# Substitutions in an antibody Fv modelled against a DUF433 domain-containing protein

The target was a bacterial DUF433 domain-containing protein.

Target sequence: MIDWSTCPAVERDPARVSGAWLFCGTRVPVAALFENLEDDASVHQFVEWFPGVTMEQARTVLEQSARSALAVA

Starting Fv, with heavy and light chains each numbered sequentially: VH: QVQLVQSGAEVKKPGASVKVSCKGSGYTFQFNAMHWVRQAPGQRLEWIGEILIPFRIPKYNQKFKGRVTLTVDISASTAYMELSSLRSEDTAVYYCARTAIASLQRSFRIWGQGTLVTVSS VL: DVVMTQSPLSLPVTPGEPASISCRSSQSLLNSYGNTLLNWYLQKPGQSPQLLINGVSNRASGVPDRFSGSGSGTDFTLKISRVEAEDVGVYYCMQSLQLPYTFGQGTKVEIK

Predicted structure:
């Protein structure tokens, strides 16, 4: 489980989108990025569809995921 | 796990309407697209339309425009396909399928179990 | 509408032998990004369709490597290198280049 609380590009509010982790300043869940990547969309294509999400925010989320994967003892 | 569960089989008379539901779970329902595809007995698969859920924008196969309406209830994570003015040739299994919103491939990886709609007098 | 034409429509096969299914589109399926928007599905008896191949040649997760796709432009082929009993069903190609998305007629593969 990735600890999103340490990721500066995302935020969480129990009243918004059922408390999902969202890209800051948007109502777009972090999970939506990964769902689109799974369906062969690029990060660039994702950001075009959800313009409140910036490339920098998406990159930061991907870095957080990579750090989490590399933290295996 | 990602799952699409559809409403049960329906029997209708010509001229009636039918509304098939498709409940999605295990993914961000409101940030994806839902597609509808049907298959009449012994016939090929036929795309009915899609709804781009984040924007509530439906797109229809022109063959069905005027008789089909695609809607969603985001709080219930459920998509609906309503087909009106039913004819016997509308007898088919109706499927829902989801894709990610930005996917250019529109590859239907996840399908509902299908809903048989029978139109007979 | 883009017309998708499959051949053969019926393909009886002997287990362990190869099978080949052709799909032809009425226009090129290449988009402006250089992607070719052709998918293959298998519908086993009594089941919902399942994705086999997207983007001409990319096997979906969990699809055995005996399935392969190839082609370009308007001509596409699905090959099964060694047919198994579980491979019976109807195979469909689908284009997703433009609305409405359209499927081929289907190719029924059955063991003889």
């Amino acid at each position: 489980m990735i600890d999103w609380s340490t990721c500066p590009a995302v935020e969480r509010d129990p009243a918004r989108v059922s408390g999902a982790w969202l890209f800051c300043g948007t109502r777009v869940p972090v999970a939506a990025l990964f769902e689109n990547l799974e369906d062969d969309a690029s990060v660039h294509q994702f950001v075009e569809w959800f313009p409140g999400v910036t490339m920098e925010q998406a990159r930061t989320v991907l870095e957080q995921s990579a750090r989490s994967a590399l933290a295996v003892a | 796990q990602v799952q699409l569960v559809q409403s049960g089989a329906e029997v209708k008379k010509p001229g009636a309407s039918v509304k098939v539901s498709c409940k999605g779970s295990g993914y961000t329902f409101q940030f994806n697209a839902m597609h509808w595809v049907r298959q009449a007995p012994g016939q090929r698969l036929e795309w009915i339309g899609e709804i781009l859920i984040p924007f509530r924008i439906p797109k229809y196969n022109q063959k069905f425009k005027g008789r089909v309406t695609l809607t969603v209830d985001i709080s219930a994570s459920t998509a609906y396909m309503e087909l009106s003015s039913l004819r016997s040739e509308d007898t088919a299994v109706y499927y829902c399928a989801r894709t990610a919103i930005a996917s250019l491939q529109r590859s239907f990886r996840i399908w509902g179990q299908g809903t048989l709609v029978t139109v007979s007098s | 509408d883009v017309v998708m034409t499959q051949s053969p429509l019926s393909l009886p096969v002997t287990p362990g032998e190869p099978a080949s299914i052709s799909c032809r589109s009425s226009q090129s399926l290449l988009n402006s990004y250089g992607n070719t928007l052709l998918n293959w599905y298998l519908q086993k008896p009594g089941q919902s369709p399942q994705l086999l191949i997207n983007g001409v040649s990319n096997r979906a997760s969990g699809v055995p490597d005996r399935f392969s796709g190839s082609g370009s432009g308007t001509d596409f082929t699905l090959k099964i290198s060694r047919v198994e009993a579980e491979d019976v069903g109807v195979y469909y190609c689908m284009q997703s280049l433009q609305l409405p998305y359209t499927f081929g007629q289907g190719t029924k593969v059955e063991i003889k």

All structures, and all effects of substitutions on binding, were computed rather than measured.

## 1. Heavy A102->Y

The predicted effect of heavy A102->Y was to weaken binding. In the starting design, this CDR-H3 alanine lay against target Q45 and W49 while its backbone hydrogen-bonded to target N36. The mutant could not be placed reliably on the target, possibly because a phenol ring needed more room than the methyl group it replaced. The starting design remained the running best.

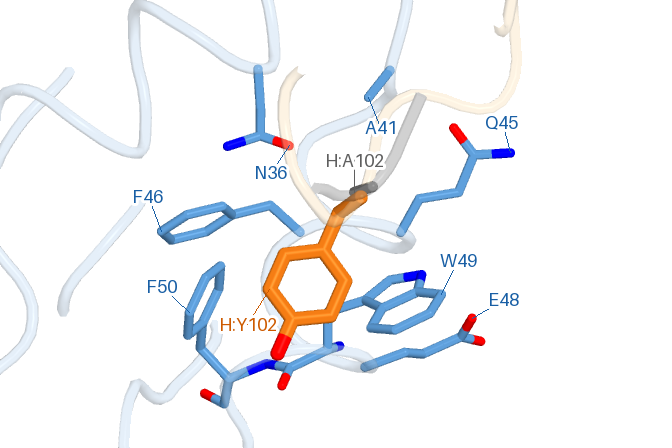
Heavy A102->Y laid onto the earlier pose, with the old side chain in gray, the new one in orange, and target residues including N36, Q45 and W49 in blue. These views use one predicted model apiece and draw its polar contacts as dashes; the text counts only contacts that most of the models share.

## 2. Heavy A100->T and R109->N

Heavy A100->T with R109->N, both in CDR-H3, was flagged for a predicted loss of affinity. Heavy A100 had nestled against target N36 and D39, with a backbone hydrogen bond to the latter, and heavy R109 had formed salt bridges with target D39 and D40. No dependable binding mode emerged. Crowding by the branched threonine, loss of the positive charge, or both could have been responsible.

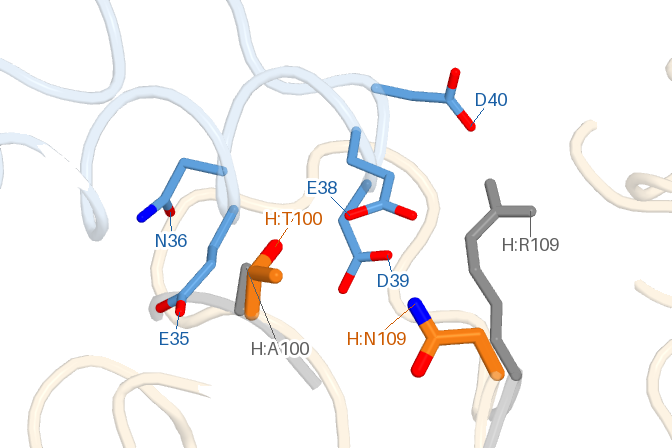
Heavy A100->T and R109->N laid onto the earlier pose, near target N36, D39 and D40.

## 3. Heavy Y27->F and R98->K

Checked in silico, heavy Y27->F with R98->K looked like a downgrade. Heavy Y27 in CDR-H1 had only grazed target E35, whereas heavy R98 in CDR-H3 had formed a salt bridge with target D39. The mutant's placement was uncertain. Lysine keeps the charge but lacks the reach and broad hydrogen-bonding group of arginine, which may have mattered, although the missing tyrosine hydroxyl could not be excluded as a cause.

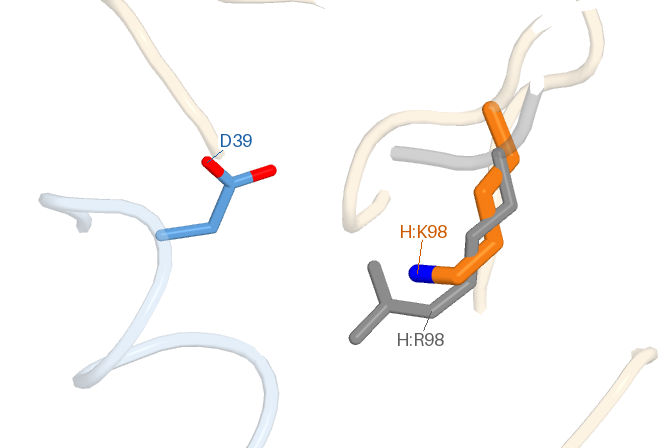
Heavy R98->K beside target D39.

## 4. Heavy A102->L

Taken on its own, heavy A102->L appeared to disfavor binding in the model. The alanine's fit against target Q45 and W49 and its backbone bond to target N36 gave way to a poorly defined complex. Since an aliphatic side chain lost ground here just as an aromatic one had, size was the likelier problem.

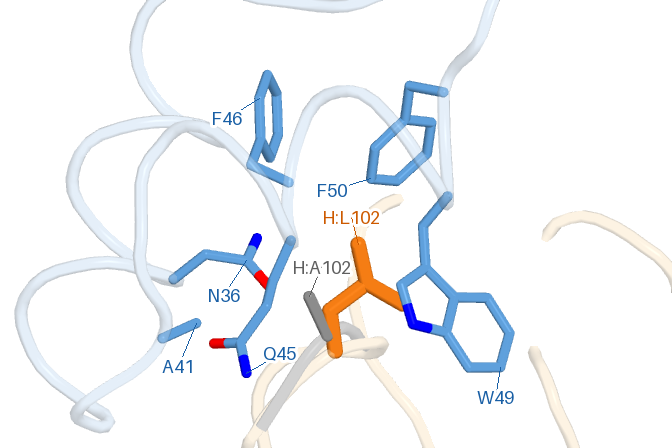
Heavy A102->L superposed on the earlier pose, among target N36, Q45, F46 and W49.

## 5. Heavy N32->R

If heavy N32->R were made, binding would be expected to suffer. This CDR-H1 asparagine had hydrogen-bonded to target E35. Arginine might seem a natural partner for glutamate, yet the mutant found no convincing orientation. The site may have suited a short hydrogen-bond donor better than a long cation.

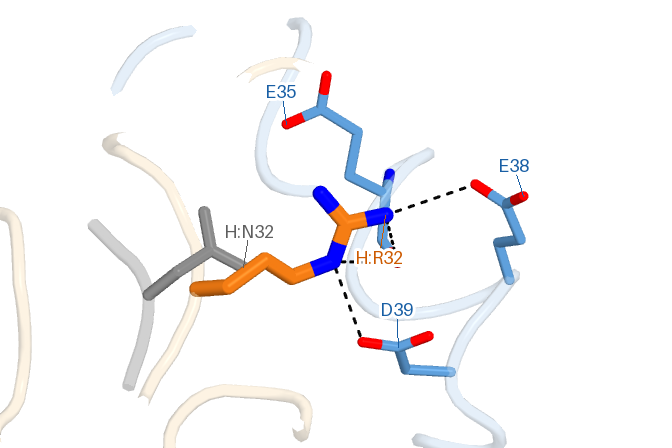
Heavy N32->R near target E35, E38 and D39.

## 6. Heavy S103->G

The Fv carrying heavy S103->G underperformed the running best in predicted binding. The CDR-H3 serine had rested against target D39 and hydrogen-bonded to its backbone. The mutant's contacts could not be assigned with confidence, but glycine removes the hydroxyl and adds flexibility, which may have loosened the loop.

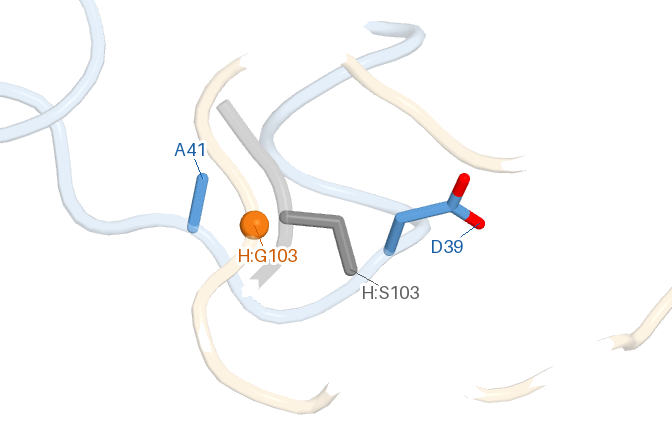
Heavy S103->G with target D39 and A41.

## 7. Heavy R109->G

What heavy R109->G did to computed binding was weaken it. The side chain that had bridged target D39 and D40 was gone, and no trustworthy complex was obtained. Unlike mutant 2, this one isolated the position, supporting the view that an arginine facing these adjacent aspartates was valuable, although glycine may also have unsettled the loop.

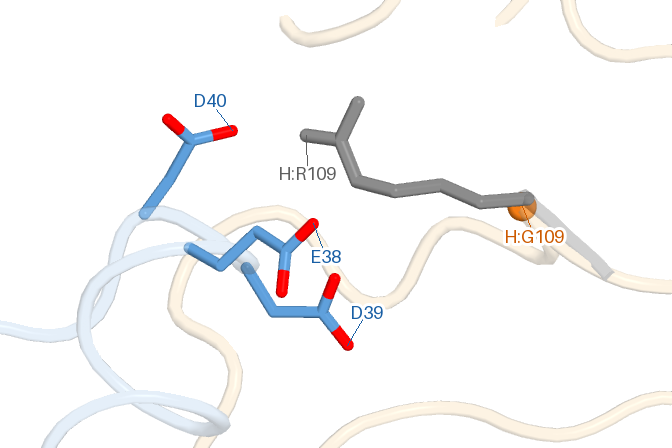
Heavy R109->G laid onto the earlier pose, opposite target E38, D39 and D40.

## 8. Heavy F55->P

Heavy F55->P was flagged for an expected drop in affinity. The CDR-H2 phenylalanine had leaned on target W49, and the mutant had no well-defined position on the target. Proline both removes the aromatic surface and constrains the backbone, so lost packing and a distorted loop were each plausible.

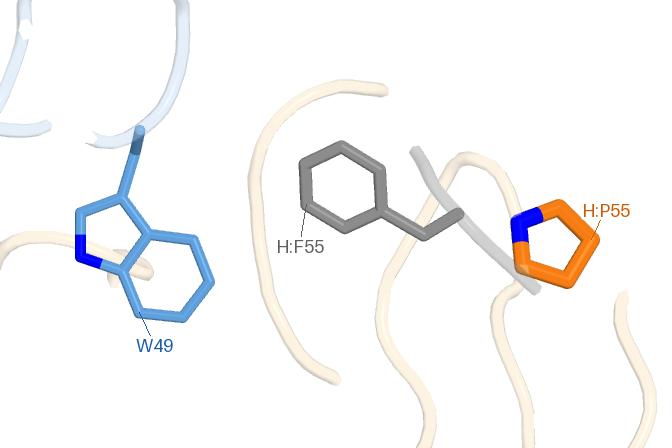
Heavy F55->P superposed on the earlier pose, next to target W49.

## 9. Heavy A100->M

In silico, heavy A100->M looked like a step down in binding. Alanine had fitted against target N36 and D39, close enough for its backbone to bond to the aspartate. With methionine, the interface could not be modelled reliably. As with threonine in mutant 2, extra bulk may have prevented that close approach.

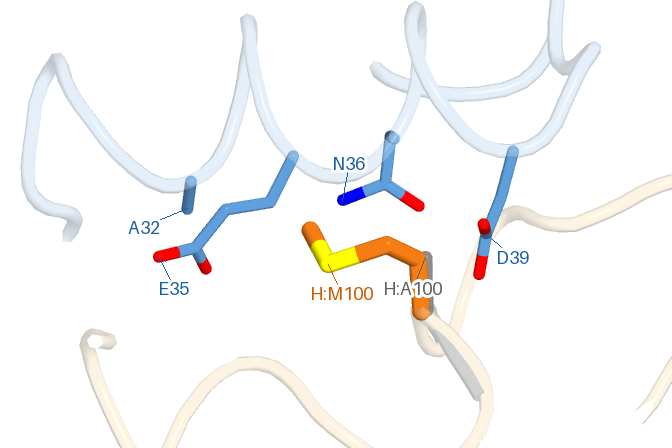
Heavy A100->M laid onto the earlier pose, among target A32, E35, N36 and D39.

## 10. Heavy N32->K and R98->H

Taken together, heavy N32->K and R98->H appeared to disfavor modelled binding. The original residues had supplied a hydrogen bond to target E35 and a salt bridge to target D39, respectively, and the mutant's arrangement was unresolved. Lysine may have been too long, and histidine is short and mostly uncharged at neutral pH, but their effects could not be separated. The starting design was still the running best.

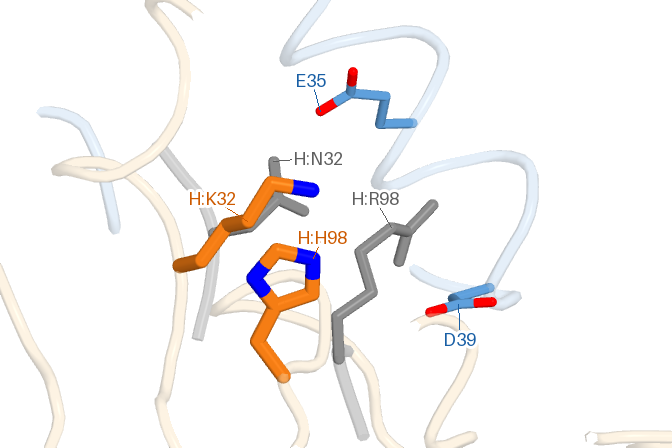
Heavy N32->K and R98->H with target E35 and D39.

## 11. Heavy Q105->Y

If heavy Q105->Y were made, binding would be expected to improve greatly. The CDR-H3 glutamine had only brushed target D40, whereas tyrosine packed against it. Neighboring heavy L104 left target Q45 to lie against target D40 and gained a backbone-to-backbone hydrogen bond with target D39.

The salt bridge from heavy R98 to target D39 was lost, as was the bond from heavy S103 to that aspartate's backbone. The broad, rigid ring may have seated CDR-H3 more snugly along the acidic patch, outweighing these losses. This mutant became the running best.

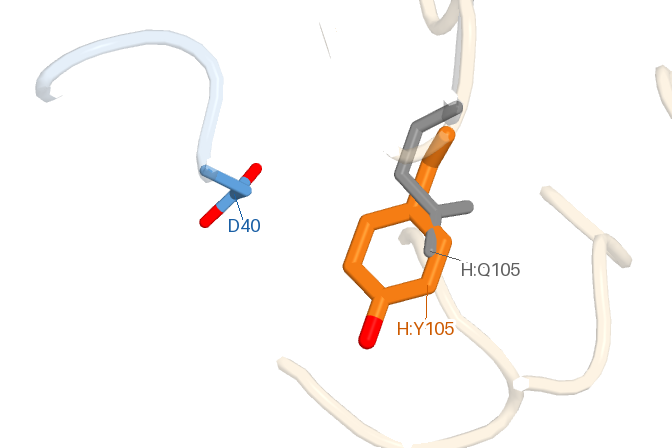
Heavy Q105->Y beside target D40.

## 12. Light Y33->D

The Fv carrying light Y33->D outperformed the running best in predicted binding. Neither tyrosine nor aspartate at this CDR-L1 position made a persistent contact with the target, so the contacts did not explain the gain. The substitution was carried forward with heavy Q105->Y.

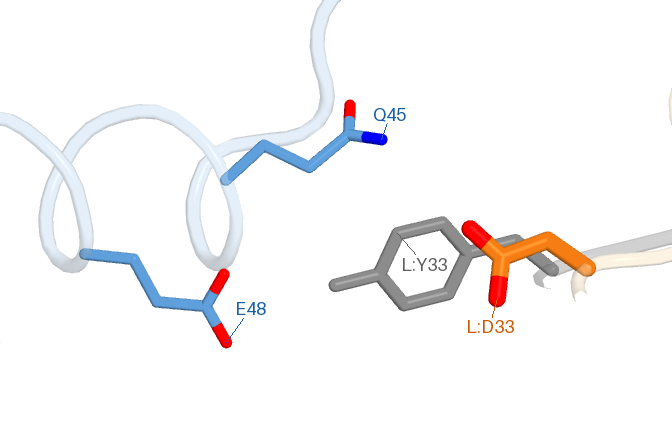
Light Y33->D with target Q45 and E48.

## 13. Heavy T28->I and N32->D

The computed effect of heavy T28->I with N32->D was to weaken binding severely. Heavy T28 in CDR-H1 had touched target P29 and E35, hydrogen-bonding to the glutamate through both backbone and side chain. Isoleucine kept only the proline contact. At heavy position 32, the hydrogen bond to target E35 was replaced by a close approach of like charges.

Elsewhere, heavy A102 gained packing against target N36, but heavy F31 parted from target R27 and heavy P54 from target F50. Charge repulsion and lost hydrogen bonds probably contributed, though neither substitution was tested alone. Both were discarded.

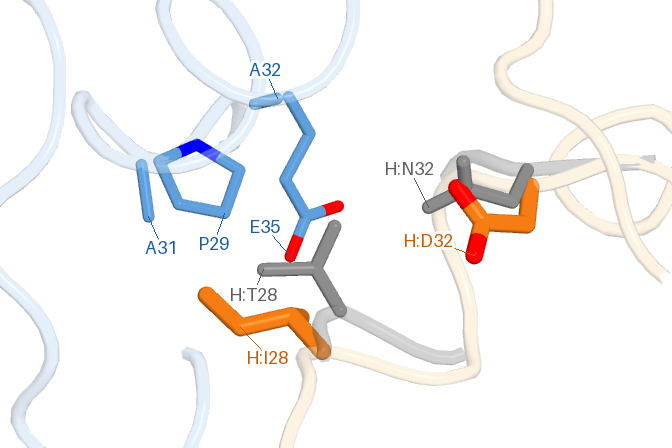
Heavy T28->I and N32->D near target P29, A31, A32 and E35.

## 14. Heavy S103->L

Heavy S103->L was flagged for a large predicted loss of affinity. In the running best, the serine lay against target D39 and hydrogen-bonded to it, whereas the mutant yielded no credible complex. Glycine and leucine differ greatly in size but both lack a hydroxyl, suggesting that a small polar group suited this position. Serine was retained.

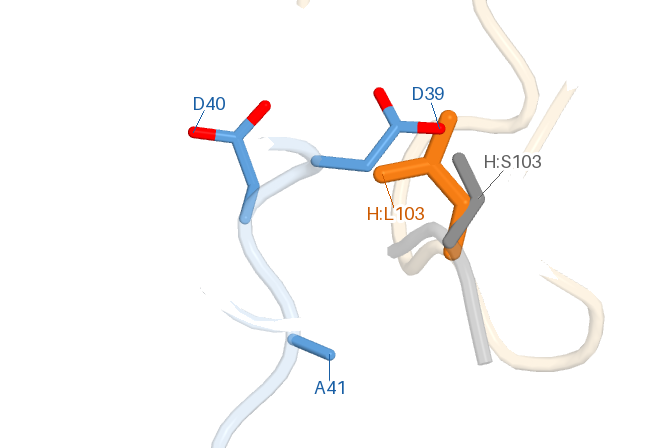
Heavy S103->L superposed on the earlier pose, near target D39, D40 and A41.

## 15. Heavy T28->S and L104->T

Checked computationally, heavy T28->S with L104->T looked like a downgrade. Serine preserved the hydrogen bonds to target E35 but gave up packing against it and target P29. Threonine at heavy position 104 kept the backbone bond to target D39 and the contact with target D40, and added hydrogen bonds to target Q45 and the backbone of target D40.

Polar groups must shed water to pair at an interface, so the new bonds may not have repaid the nonpolar surface removed at these positions. Neither substitution was kept.

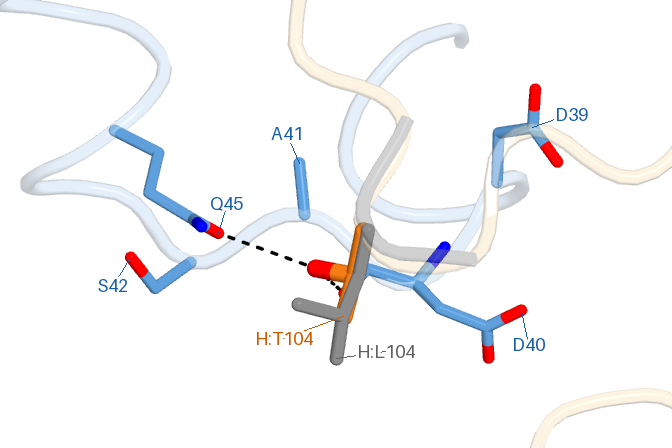
Heavy L104->T among target D39, D40, S42 and Q45.

## 16. Heavy F31->L

By itself, heavy F31->L appeared to disfavor predicted binding strongly. The CDR-H1 phenylalanine had covered target loop residues R27, V28 and P29. The mutant was modelled in a different pose, with leucine against target A66, R67 and L70. This suggested that the flat ring helped hold the Fv at its original site in a way that hydrophobicity alone did not. The running best was unchanged.

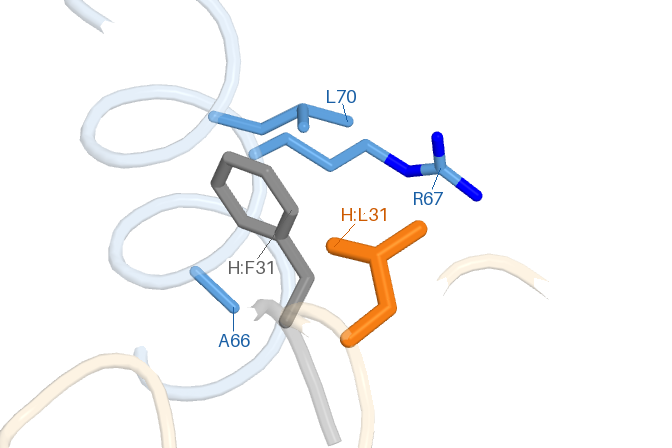
Heavy F31->L with the old binder laid onto the new pose, near target A66, R67 and L70.

## 17. Heavy A102->I

If heavy A102->I were made, binding would be expected to be badly compromised. Alanine still sat against target Q45 and W49 with its backbone bonded to target N36, and the isoleucine mutant could not be positioned with any certainty. Tyrosine, leucine and isoleucine had now all been rejected here, consistent with a space too tight for large side chains.

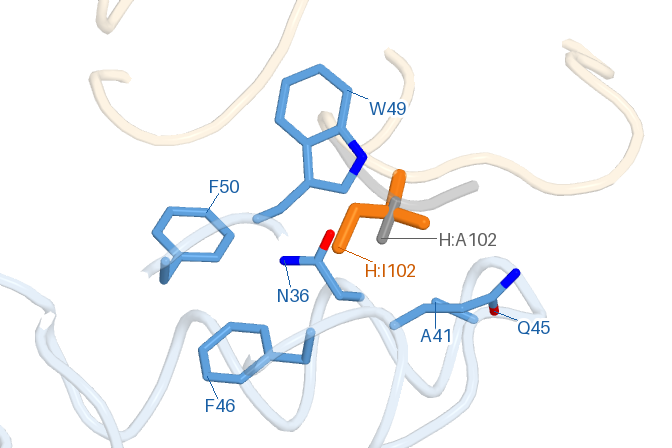
Heavy A102->I among target N36, Q45, F46 and W49.

## 18. Heavy T28->L and Q30->E

The Fv carrying heavy T28->L and Q30->E, both in CDR-H1, surpassed the running best in modelled binding. Leucine gave up the side-chain hydrogen bond to target E35 but kept the backbone one, and extended its packing from target P29 and E35 to target A31 and A32. Heavy Q30 had made no lasting contact, whereas glutamate formed a salt bridge with target R27. Heavy R98 also gained a salt bridge with target E35, while heavy F31 lost contact with target V28 and heavy P54 with target F50.

Wider nonpolar packing and the new charge pairs may both have helped, and neither substitution could be credited alone. Both were kept.

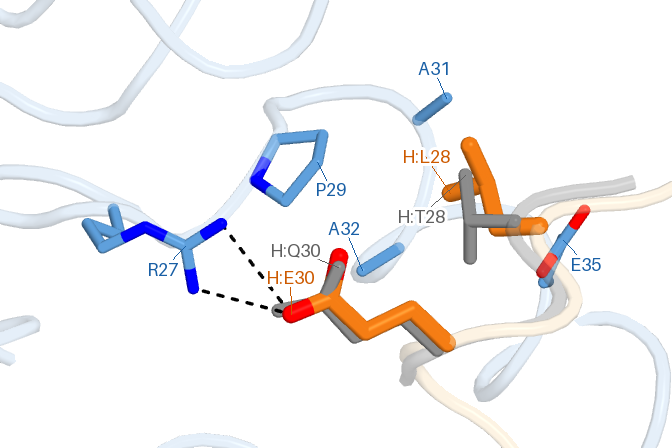
Heavy T28->L and Q30->E with target R27, P29, A31, A32 and E35.

## Final design and the target's preferences

The best design overall combined heavy T28->L, Q30->E and Q105->Y with light Y33->D. It was predicted to bind far better than the starting design, and its interface was modelled with confidence.

Final Fv: VH: QVQLVQSGAEVKKPGASVKVSCKGSGYLFEFNAMHWVRQAPGQRLEWIGEILIPFRIPKYNQKFKGRVTLTVDISASTAYMELSSLRSEDTAVYYCARTAIASLYRSFRIWGQGTLVTVSS VL: DVVMTQSPLSLPVTPGEPASISCRSSQSLLNSDGNTLLNWYLQKPGQSPQLLINGVSNRASGVPDRFSGSGSGTDFTLKISRVEAEDVGVYYCMQSLQLPYTFGQGTKVEIK

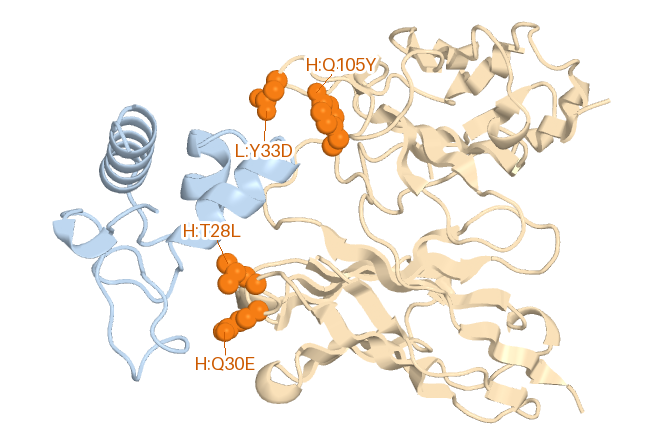
The whole final complex, with the target in pale blue, the binder in pale orange, and side chains that differ from the start as orange spheres.

The predictions favored a CDR-H3 lying close along target N36, D39 and D40, held by backbone hydrogen bonds from heavy A100, I101, A102 and L104. The preferred side chains were small at heavy positions 100 and 102, small and polar at 103, and aromatic at 105. The target's acidic residues were best met by heavy R109 at D39 and D40, and by heavy R98 and the short, neutral heavy N32 at E35. Light N54 added a hydrogen bond to target D40, while light D33 was favored without an evident contact.

Around this polar center, the models favored nonpolar cover: heavy L52, F55 and I101 on target W49, and the ring of heavy F31 on target V17, R27 and P29. They also preferred the combination of a leucine at heavy position 28, reaching target A31 and A32, with a glutamate at heavy position 30, facing target R27.

The predictions argued against bulk at heavy positions 100 and 102, a charged residue at heavy position 32, and removal of the heavy S103 hydroxyl, the heavy R109 charge or the rings of heavy F31 and F55. An opposite charge or an extra hydrogen bond did not ensure a predicted gain, so side chains for this target should suit the available space as well as its chemistry.